Interviewer: We are discussing a small designed protein, a binder of 87 residues, set against an Hpt domain-containing protein from Sphingomonas. Target sequence: MDDEFAEAVAGALAAQGFVLENLYALLLASDADPVRACQATAHRMLEDFGSLQATGVQVMTDDEVNRIKRHALDRLERFWNGVERRLANLPQS
Starting binder sequence: MKFFELFESEFSKDKPLYGAAINFKVNTEIIEQKNLSEEEVKVLLQQIVDSNEKLADYVEKKHPELKKAVDELRKTLKDIKKEFGLN

Structure prediction before any mutation:
């Protein structure tokens, strides 16, 4: 993958992540306790994803799949922490 | 690619609220950790676009008051499709 293409992809993913965090924060902001709702949502998503078994992957070893899954879980956790921070900074209702 | 299809099929259609974030972060990790061709990266970007468009539709239907934020999401997806030649 050439460097210019990789930089374009990285920029697109960064912008998408920012917009997505904002949208999830706005979705949860109408809850009576938005921070608690965010934590419950994050917990369920991490639990559901963590229990997922990858099968039938013929181009990757089981170790490679598990490593990618572990790192993806870390990214998901950081993502939801970002959403939670946005909610904690909202005006109190 | 069965790995990519497995992750998409588990999360995208029936859980648009959760599927968008999961697909986005999983595919970001695959792109960053594997030495993929440009065509393989575009497949992963298309999956992100598809799952996030489902999220946009879901949010607009359930929360029409968030239309401005949904339009911002759709704009970023449109920009990705244009930049990378996706559908």
């Amino acid at each position: 993958m050439d460097d210019e293409f990789a930089e374009a992809v990285a920029g697109a993913l960064a912008a998408q992540g920012f917009v997505l965090e904002n949208l999830y924060a706005l979705l949860l902001a109408s809850d009576a306790d938005p921070v608690r709702a965010c934590q419950a949502t994050a917990h369920r998503m991490l639990e559901d994803f963590g229990s997922l078994q990858a099968t039938g992957v013929q181009v990757m070893t089981d170790d490679e799949v598990n490593r990618i899954k572990r790192h993806a879980l870390d990214r998901l956790e950081r993502f939801w922490n970002g959403v939670e921070r946005r909610l904690a900074n909202l005006p109190q209702s | 690619m069965k790995f990519f299809e497995l992750f998409e099929s588990e999360f995208s259609k029936d859980k648009p609220l959760y599927g968008a974030a999961i697909n986005f972060k999983v595919n970001t990790e695959i792109i960053e950790q594997k030495n993929l061709s440009e065509e393989e990266v575009k497949v992963l970007l298309q999956q992100i676009v598809d799952s996030n468009e489902k999220l946009a539709d879901y949010v607009e239907k359930k929360h029409p008051e968030l239309k401005k934020a949904v339009d911002e999401l759709r704009k970023t997806l449109k920009d990705i499709k244009k930049e990378f030649g996706l559908n």
Where on the target does this binder sit?

Designer: On a mostly helical surface. The binder's second helix runs past the target's Y24, M45, F49, H71, R75 and L76, with F24 reaching L13, Q16, G17 and L20. Its third and fourth helices cover a greasy patch: F84 lies against the target's F5, A8, V9 and A12, while L55 and V59 meet L23. There is charge too, with the binder's E29 and E32 both paired with the target's R75. Everything here is computed, not measured: a structure prediction model supplies the shapes, and its scoring of the interface supplies each verdict on binding.

Interviewer: Trial 1 is E29→A + Q33→E, both on helix 2. Where does the variant land relative to the baseline?

Designer: Above it, by prediction, so both edits carry forward into a new baseline. E29 packs on the target's H71 and R75 and forms a salt bridge with R75. A29 gives up that bridge and rests on H71 and A72. Q33 only grazes R67, whereas E33 packs on I68 and H71 and hydrogen-bonds to H71. My inference is that the new polar contact at 33 outweighs the lost charge pair at 29, which E32 still provides. The edits come together, so neither gets sole credit.

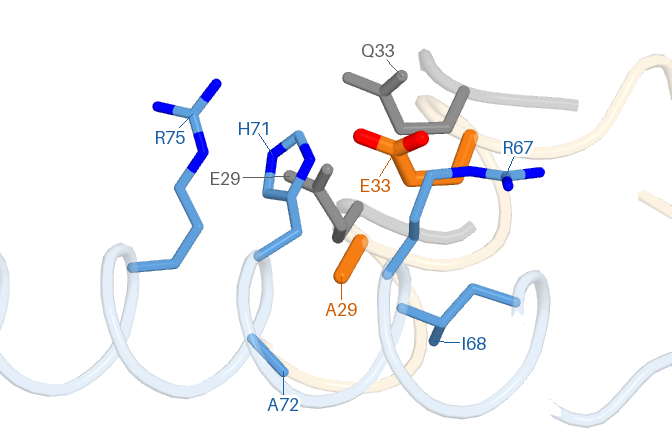
E29→A + Q33→E beside the target's R67, I68, H71, A72 and R75, with the old side chains gray, the new ones orange and the target's residues blue. These views use one predicted model apiece and draw its polar contacts as dashes; a bond that most other predictions lack is treated as absent in the text.

Interviewer: Trial 2 is E38→M + I48→E, both on helix 3. Is this a stronger binder than the baseline?

Designer: No, it is predicted to be equivalent, and the baseline stays. E38 packs on the target's F5 but sits near D2, a like charge. M38 keeps F5 and removes that clash of charges. Position 48 is marginal either way: isoleucine brushes L13, glutamate brushes Q16. Probably neither edit changes enough direct contact to matter.

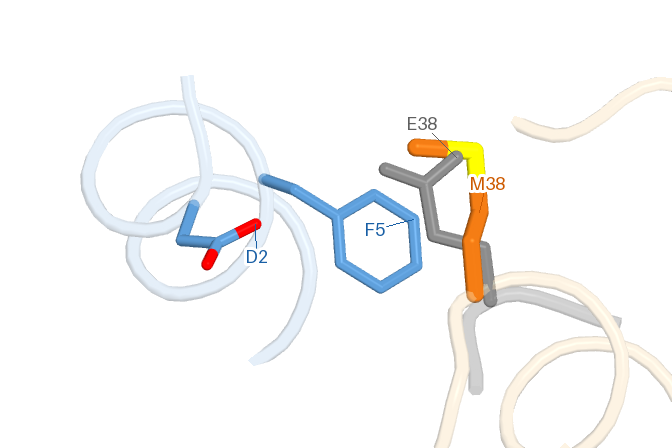
E38→M beside the target's D2 and F5.

Interviewer: Trial 3 is I30→A + N35→V, one on helix 2 and one in the loop after it. What is the likely consequence for target engagement?

Designer: Probably no change, so the baseline stands. I30 packs on the target's I68, and the smaller A30 still does. N35 lightly touches M1, while V35 has no lasting contact. Elsewhere N52 loses its hydrogen bond to the target's Q16, but F7 gains packing on V65. A plausible reading is that these small shifts offset one another.

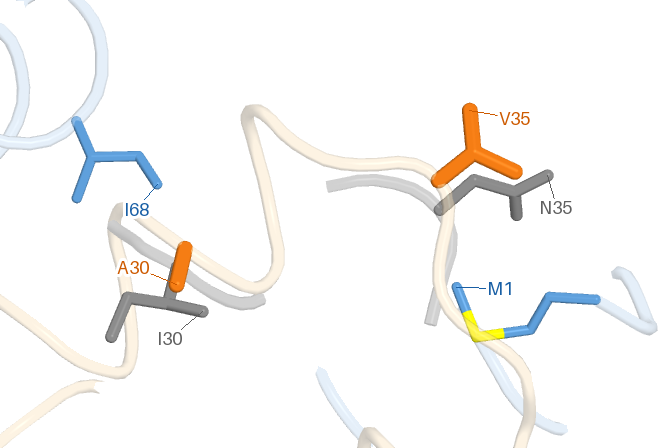
I30→A + N35→V beside the target's M1 and I68.

Interviewer: Trial 4 is L73→E, a single edit on helix 4. Claim: this variant and the baseline bind the target about equally. True or false?

Designer: True, about equally, as far as the prediction goes. The baseline is unchanged. L73 packs on the target's V19. E73 keeps that contact, adds N22 and L23, and hydrogen-bonds to N22. That looks like a gain on paper, yet T28 loses L13 and K34 loses I68 elsewhere. The contacts don't settle why the result is flat.

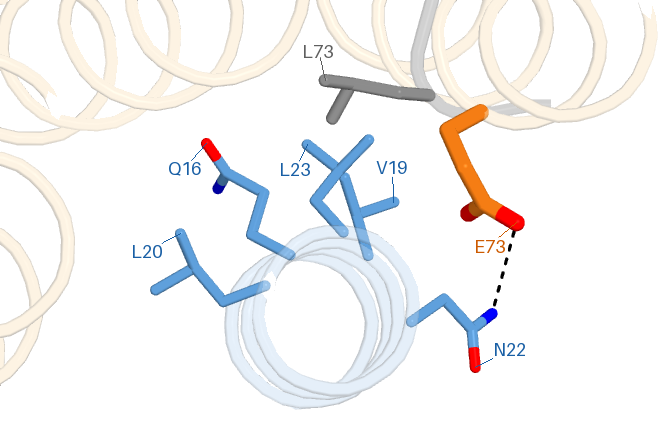
L73→E beside the target's Q16, V19, L20, N22 and L23.

Interviewer: Trial 5 is L17→M + I80→L, on helices 2 and 4. I only have budget for variants that improve binding. Does it qualify?

Designer: It doesn't; predicted binding is flat, and the baseline holds. At 17 the backbone hydrogen bond to the target's Y24 survives, and the longer methionine also packs on Y24 and L27. At 80, isoleucine packs on A12 and Q16, while leucine merely grazes Q16. The gain at one end may cancel the loss at the other, though the pair can't prove it.

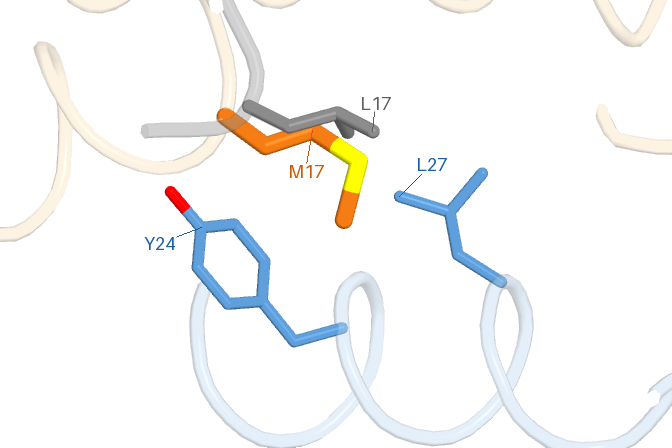
L17→M beside the target's Y24 and L27.

Interviewer: Trial 6 is F24→M + I30→A, both on helix 2. Which way does binding move?

Designer: No directional change is predicted, and the baseline stays put. F24 packs on the target's L13, Q16, G17 and L20. M24 holds all of those but G17. A30 again keeps its contact with I68. Methionine is also large and greasy, which probably lets it stand in for phenylalanine here.

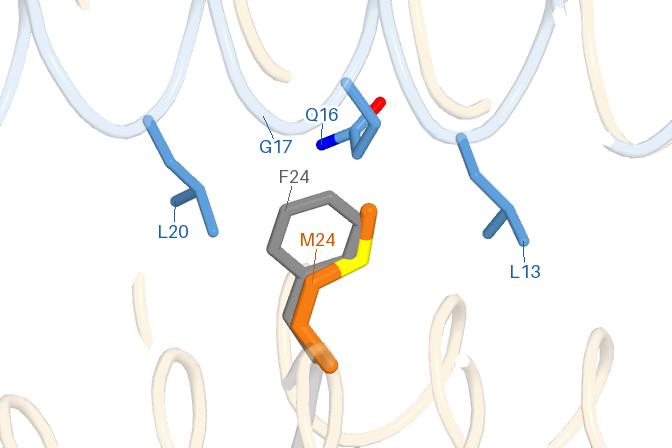
F24→M beside the target's L13, Q16, G17 and L20.

Interviewer: Trial 7 is A21→G + F24→E, on the same helix. Where does it land against the baseline?

Designer: On par, according to the model, so nothing carries forward. That is surprising. A21 packs on the target's Y24 and M45, but G21 only skims Y24. F24 loses its firm packing, and E24 just brushes L13 and Q16. T28 picks up R75 and L73 picks up L20, but I wouldn't claim those explain it. The direct contacts suggest a loss that the prediction doesn't show.

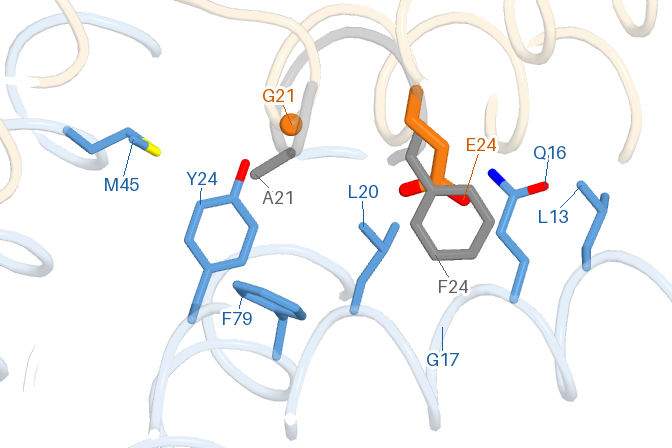
A21→G + F24→E beside the target's L13, Q16, G17, L20, Y24, M45 and F79.

Interviewer: Trial 8 is E10→I + A29→Q, on helices 1 and 2. Is it a stronger binder than the baseline?

Designer: No, weaker, by prediction, and the baseline remains. E10 hardly meets the target's L52, and I10 has no steady contact at all. Q29 is the puzzle. A29 packs on H71 and A72; glutamine keeps both, adds I68 and R75, and hydrogen-bonds to H71 and R75. More contact comes with a worse verdict. Perhaps the larger polar chain costs something at a spot that suits alanine, but the contact list doesn't show what.

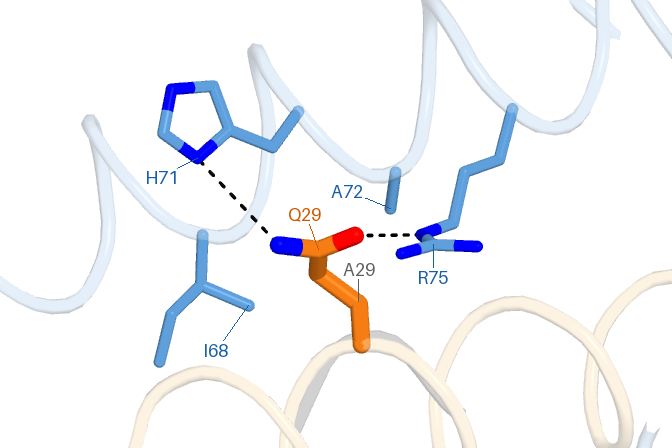
A29→Q beside the target's I68, H71, A72 and R75.

Interviewer: Trial 9 is A29→D + E32→D, both on helix 2. What should we expect for target engagement?

Designer: Probably weaker engagement, so the baseline stays. D29 forms a salt bridge with the target's R75 but leaves H71 and A72. E32 hydrogen-bonds to H71 and pairs with R75; D32 does neither. E33 also loses its contact with I68 and its hydrogen bond to H71. Aspartate is shorter than glutamate, which likely accounts for the lost reach at 32, although the two edits can't be separated.

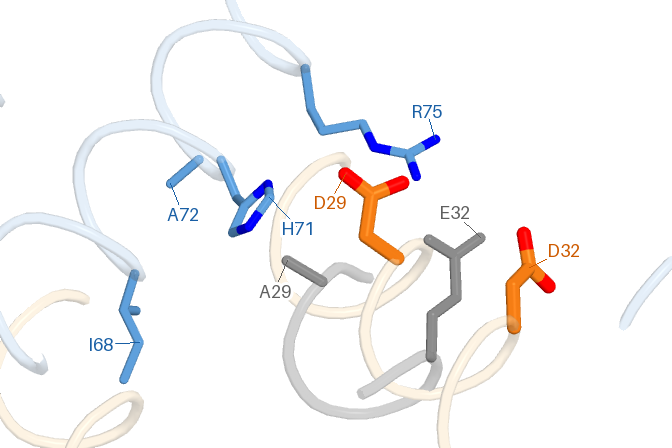
A29→D + E32→D beside the target's I68, H71, A72 and R75.

Interviewer: Trial 10 is K34→E, a single edit in the loop after helix 2. Claim: the variant and the baseline bind about equally. True or false?

Designer: False; the variant is predicted to bind better. E34 carries forward in a new baseline, alongside A29 and E33. K34 packs on the target's M60 and I68. E34 drops M60, keeps I68, and forms a salt bridge with R67. Swapping a positive side chain for a negative one beside an arginine is the likely reason. E33 does lose its hydrogen bond to H71, so the gain isn't free of cost.

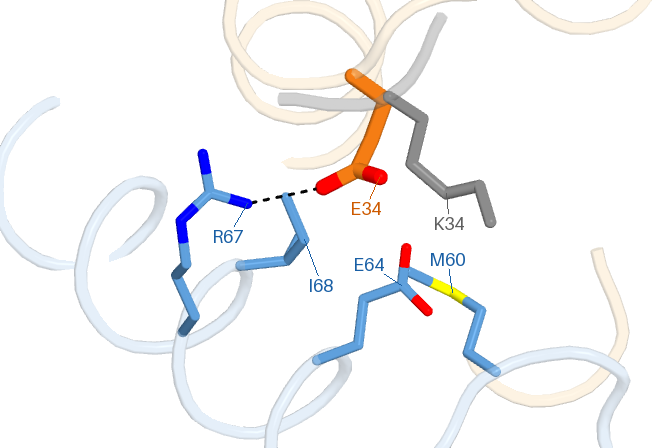
K34→E beside the target's M60, E64, R67 and I68.

Interviewer: Trial 11 is A21→G + K25→A, on helix 2. Does it qualify for a budget that only covers improvements?

Designer: It doesn't; binding is predicted to go down, and the baseline holds. A21 makes a backbone hydrogen bond to the target's Y24 and packs on Y24 and M45. G21 loses that bond and only grazes its neighbours. K25 packs on R75, L76 and F79, while A25 keeps just L76. Both edits remove side-chain bulk, so lost packing is a reasonable inference, with the blame shared.

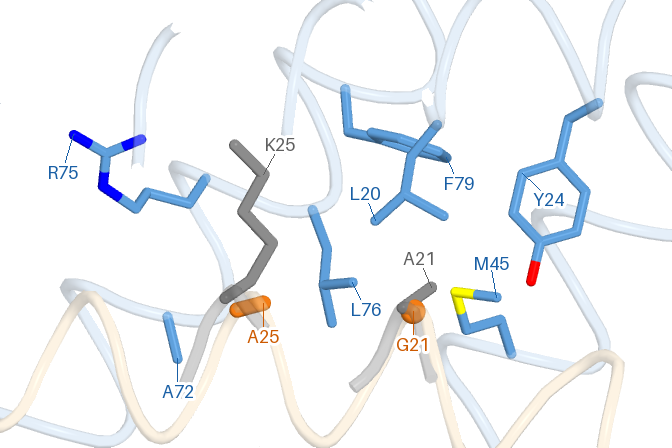
A21→G + K25→A beside the target's L20, Y24, M45, A72, R75, L76 and F79.

Interviewer: Trial 12 is K25→R on its own. Which direction does binding take?

Designer: Downward: the model expects binding to deteriorate, and the baseline stays. Yet R25 packs on the same target residues as K25 does, namely R75, L76 and F79, and the charge is still positive. Further off, E32 loses its packing on R75. The contacts at 25 don't explain the drop.

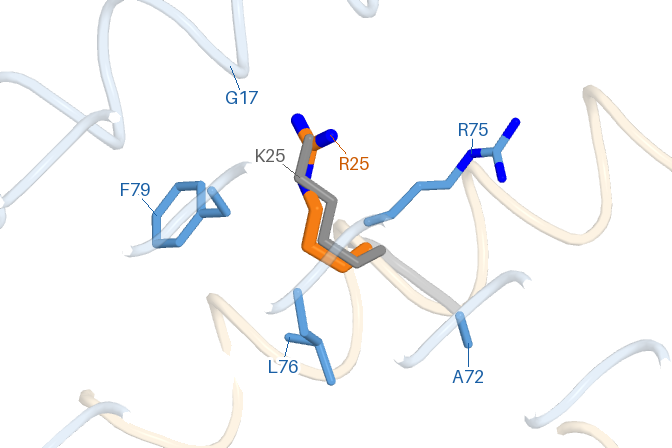
K25→R beside the target's G17, A72, R75, L76 and F79.

Interviewer: Trial 13 is K25→A + E72→K, on helices 2 and 4. Where does this one land?

Designer: On par with the baseline, by prediction, so there is no change to carry. A25 keeps the target's R75 and L76 and loses F79. Position 72 is peripheral: glutamate brushes V19 and N22, and lysine brushes V19. Alanine at 25 also appears in trial 11, which is predicted to be worse. That hints that A21→G contributes there, but E72→K differs too, so it stays a hint.

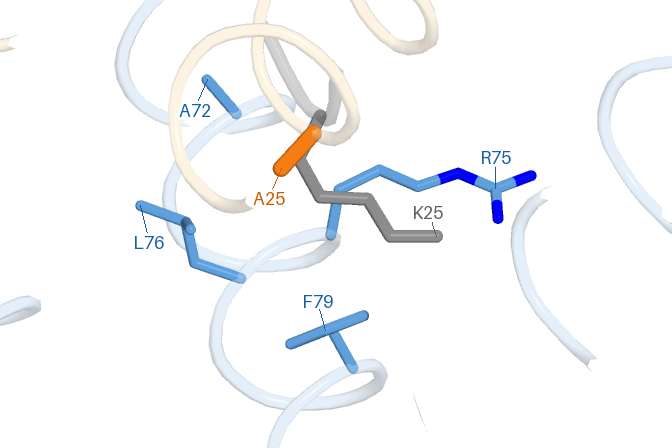
K25→A beside the target's A72, R75, L76 and F79.

Interviewer: Trial 14 is I22→W, a single edit on helix 2. Is it stronger than the baseline?

Designer: No, it is predicted to be weaker, and the baseline is kept. I22 packs on the target's M45, F49 and L76. W22 holds F49 but trades M45 and L76 for D48 and L52. Nearby, F11 loses L52. Tryptophan is much larger, so it probably doesn't fit the space isoleucine fills and displaces its neighbours.

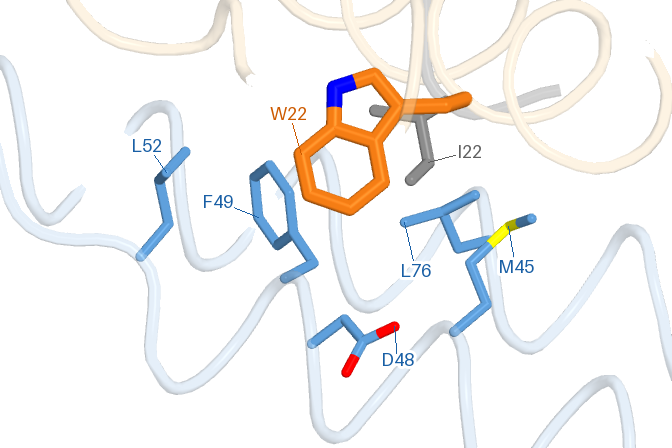
I22→W beside the target's M45, D48, F49, L52 and L76.

Interviewer: Trial 15 is K25→W + L73→M, on helices 2 and 4. What is the consequence for engagement?

Designer: Probably no change, so the baseline stands. W25 packs on the target's R75, L76 and F79, just as lysine does. M73 keeps V19 and adds L23. A broad, greasy side chain can apparently replace lysine's packing at 25, at least in this pairing.

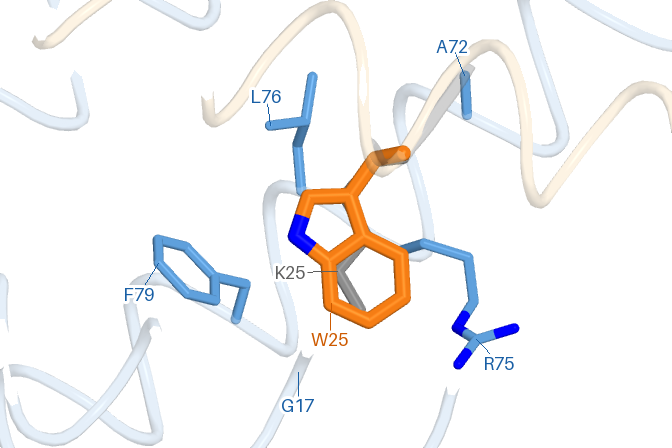
K25→W beside the target's G17, A72, R75, L76 and F79.

Interviewer: Trial 16 is E34→A, back in the loop after helix 2. True or false: it and the baseline bind about equally?

Designer: False; the variant is predicted to bind worse, and E34 stays in the baseline. E34 forms its salt bridge with the target's R67 and packs on I68. A34 has no steady contact with the target. A29 and E32 also lose packing on R75. Alanine has no charge to offer R67, which is the simplest explanation.

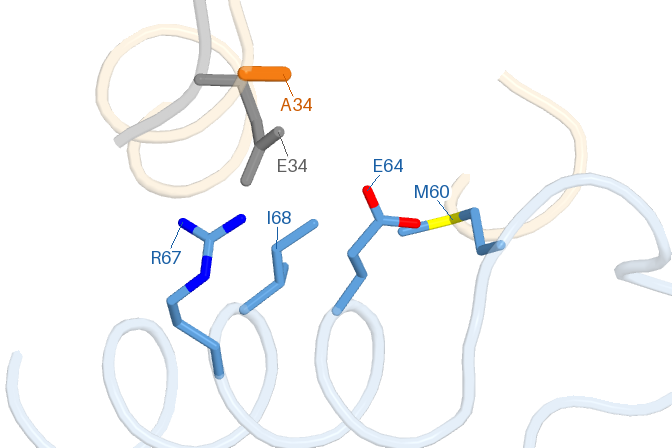
E34→A beside the target's M60, E64, R67 and I68.

Interviewer: Trial 17 is Y18→D + A29→Y, both on helix 2. Does it earn a place in the budget?

Designer: It doesn't; predicted binding goes down, and the baseline stays. D18 keeps the target's M45 and gains a salt bridge with R44, but it sits near D48, a like charge. Y29 abandons H71, A72 and R75 for I68. E33 loses H71 as well. The bulk of tyrosine at 29 is a likely culprit, though the edit at 18 can't be cleared.

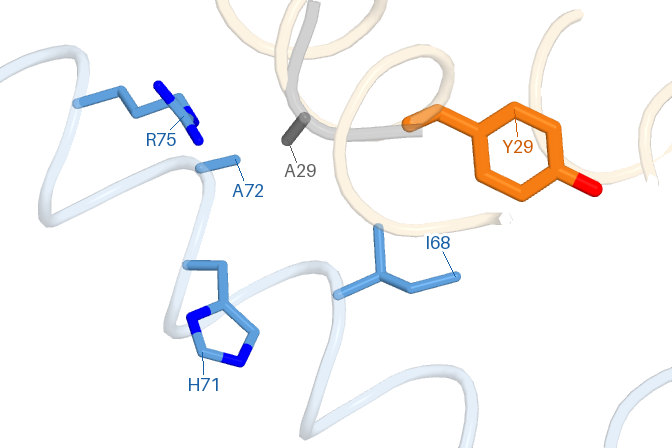
A29→Y beside the target's I68, H71, A72 and R75.

Interviewer: Trial 18 is L17→I + E33→D, on helix 2. Which way does binding go?

Designer: Downward, in the model's estimate, so the baseline is retained. I17 keeps the backbone hydrogen bond to the target's Y24 and adds packing on it. D33 keeps its packing on H71 and its salt bridge with R75, and gains a hydrogen bond to H71. Locally that looks no worse. I22 loses L76 and I31 loses L13, but the contacts don't really explain the decline.

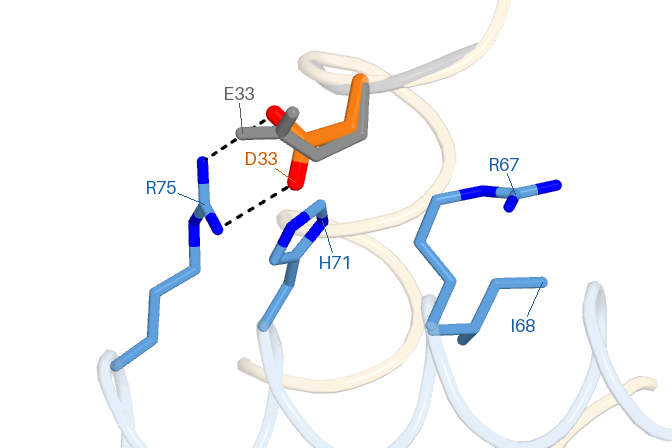
E33→D beside the target's R67, I68, H71 and R75.

Interviewer: So which design stands at the end?

Designer: The one from trial 10, which carries E29→A, Q33→E and K34→E. It is predicted to be far better than the start. Final binder sequence: MKFFELFESEFSKDKPLYGAAINFKVNTAIIEEENLSEEEVKVLLQQIVDSNEKLADYVEKKHPELKKAVDELRKTLKDIKKEFGLN

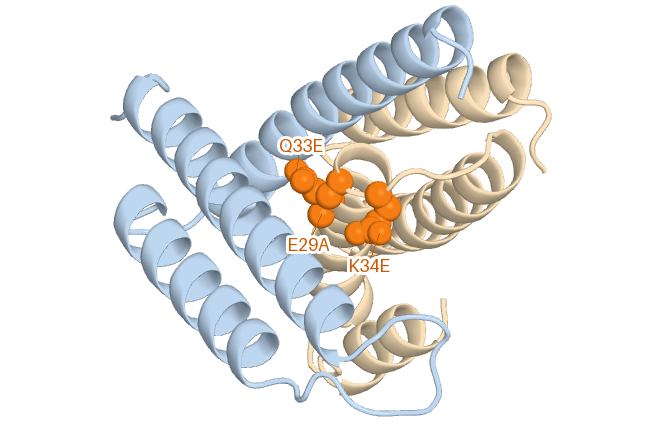
The whole final complex, with the target pale blue, the binder pale orange and the side chains that differ from the start shown as orange spheres.

Interviewer: What does this target want from a binder?

Designer: The predictions favor matching charge at the end of helix 2. The clearest case is position 34, where glutamate facing the target's R67 beats both lysine and alanine in single edits. At 33, glutamate arrives in a winning pair, and the shorter aspartate appears in a losing one. At 32, glutamate reaches R75, and its swap to aspartate also sits in a losing pair.

Position 29 seems to want something small. Alanine comes in with the first gain, while glutamine, aspartate and tyrosine all sit in losing pairs, even when they add contacts. At 22, isoleucine suits the space between M45, F49 and L76, and tryptophan alone is predicted to hurt.

Position 25 is less tidy. Arginine alone is worse, tryptophan is flat in its pair, and alanine is flat in one pair and worse in another, so lysine is the safe choice. Glycine at 21 is similarly doubtful, flat once and worse once.

Other places look forgiving. Position 73 takes glutamate alone without loss, and changes at 24, 30 and 38 appear only in flat pairs. On the greasy side, F84, L55 and V59 pack against F5, V9 and L23, but no trial changes them, so their importance is inferred from contact alone.

What to avoid is bulk at 22 and 29, a positive or neutral side chain at 34, and the assumption that more contacts mean better binding. Trial 8 is the warning there.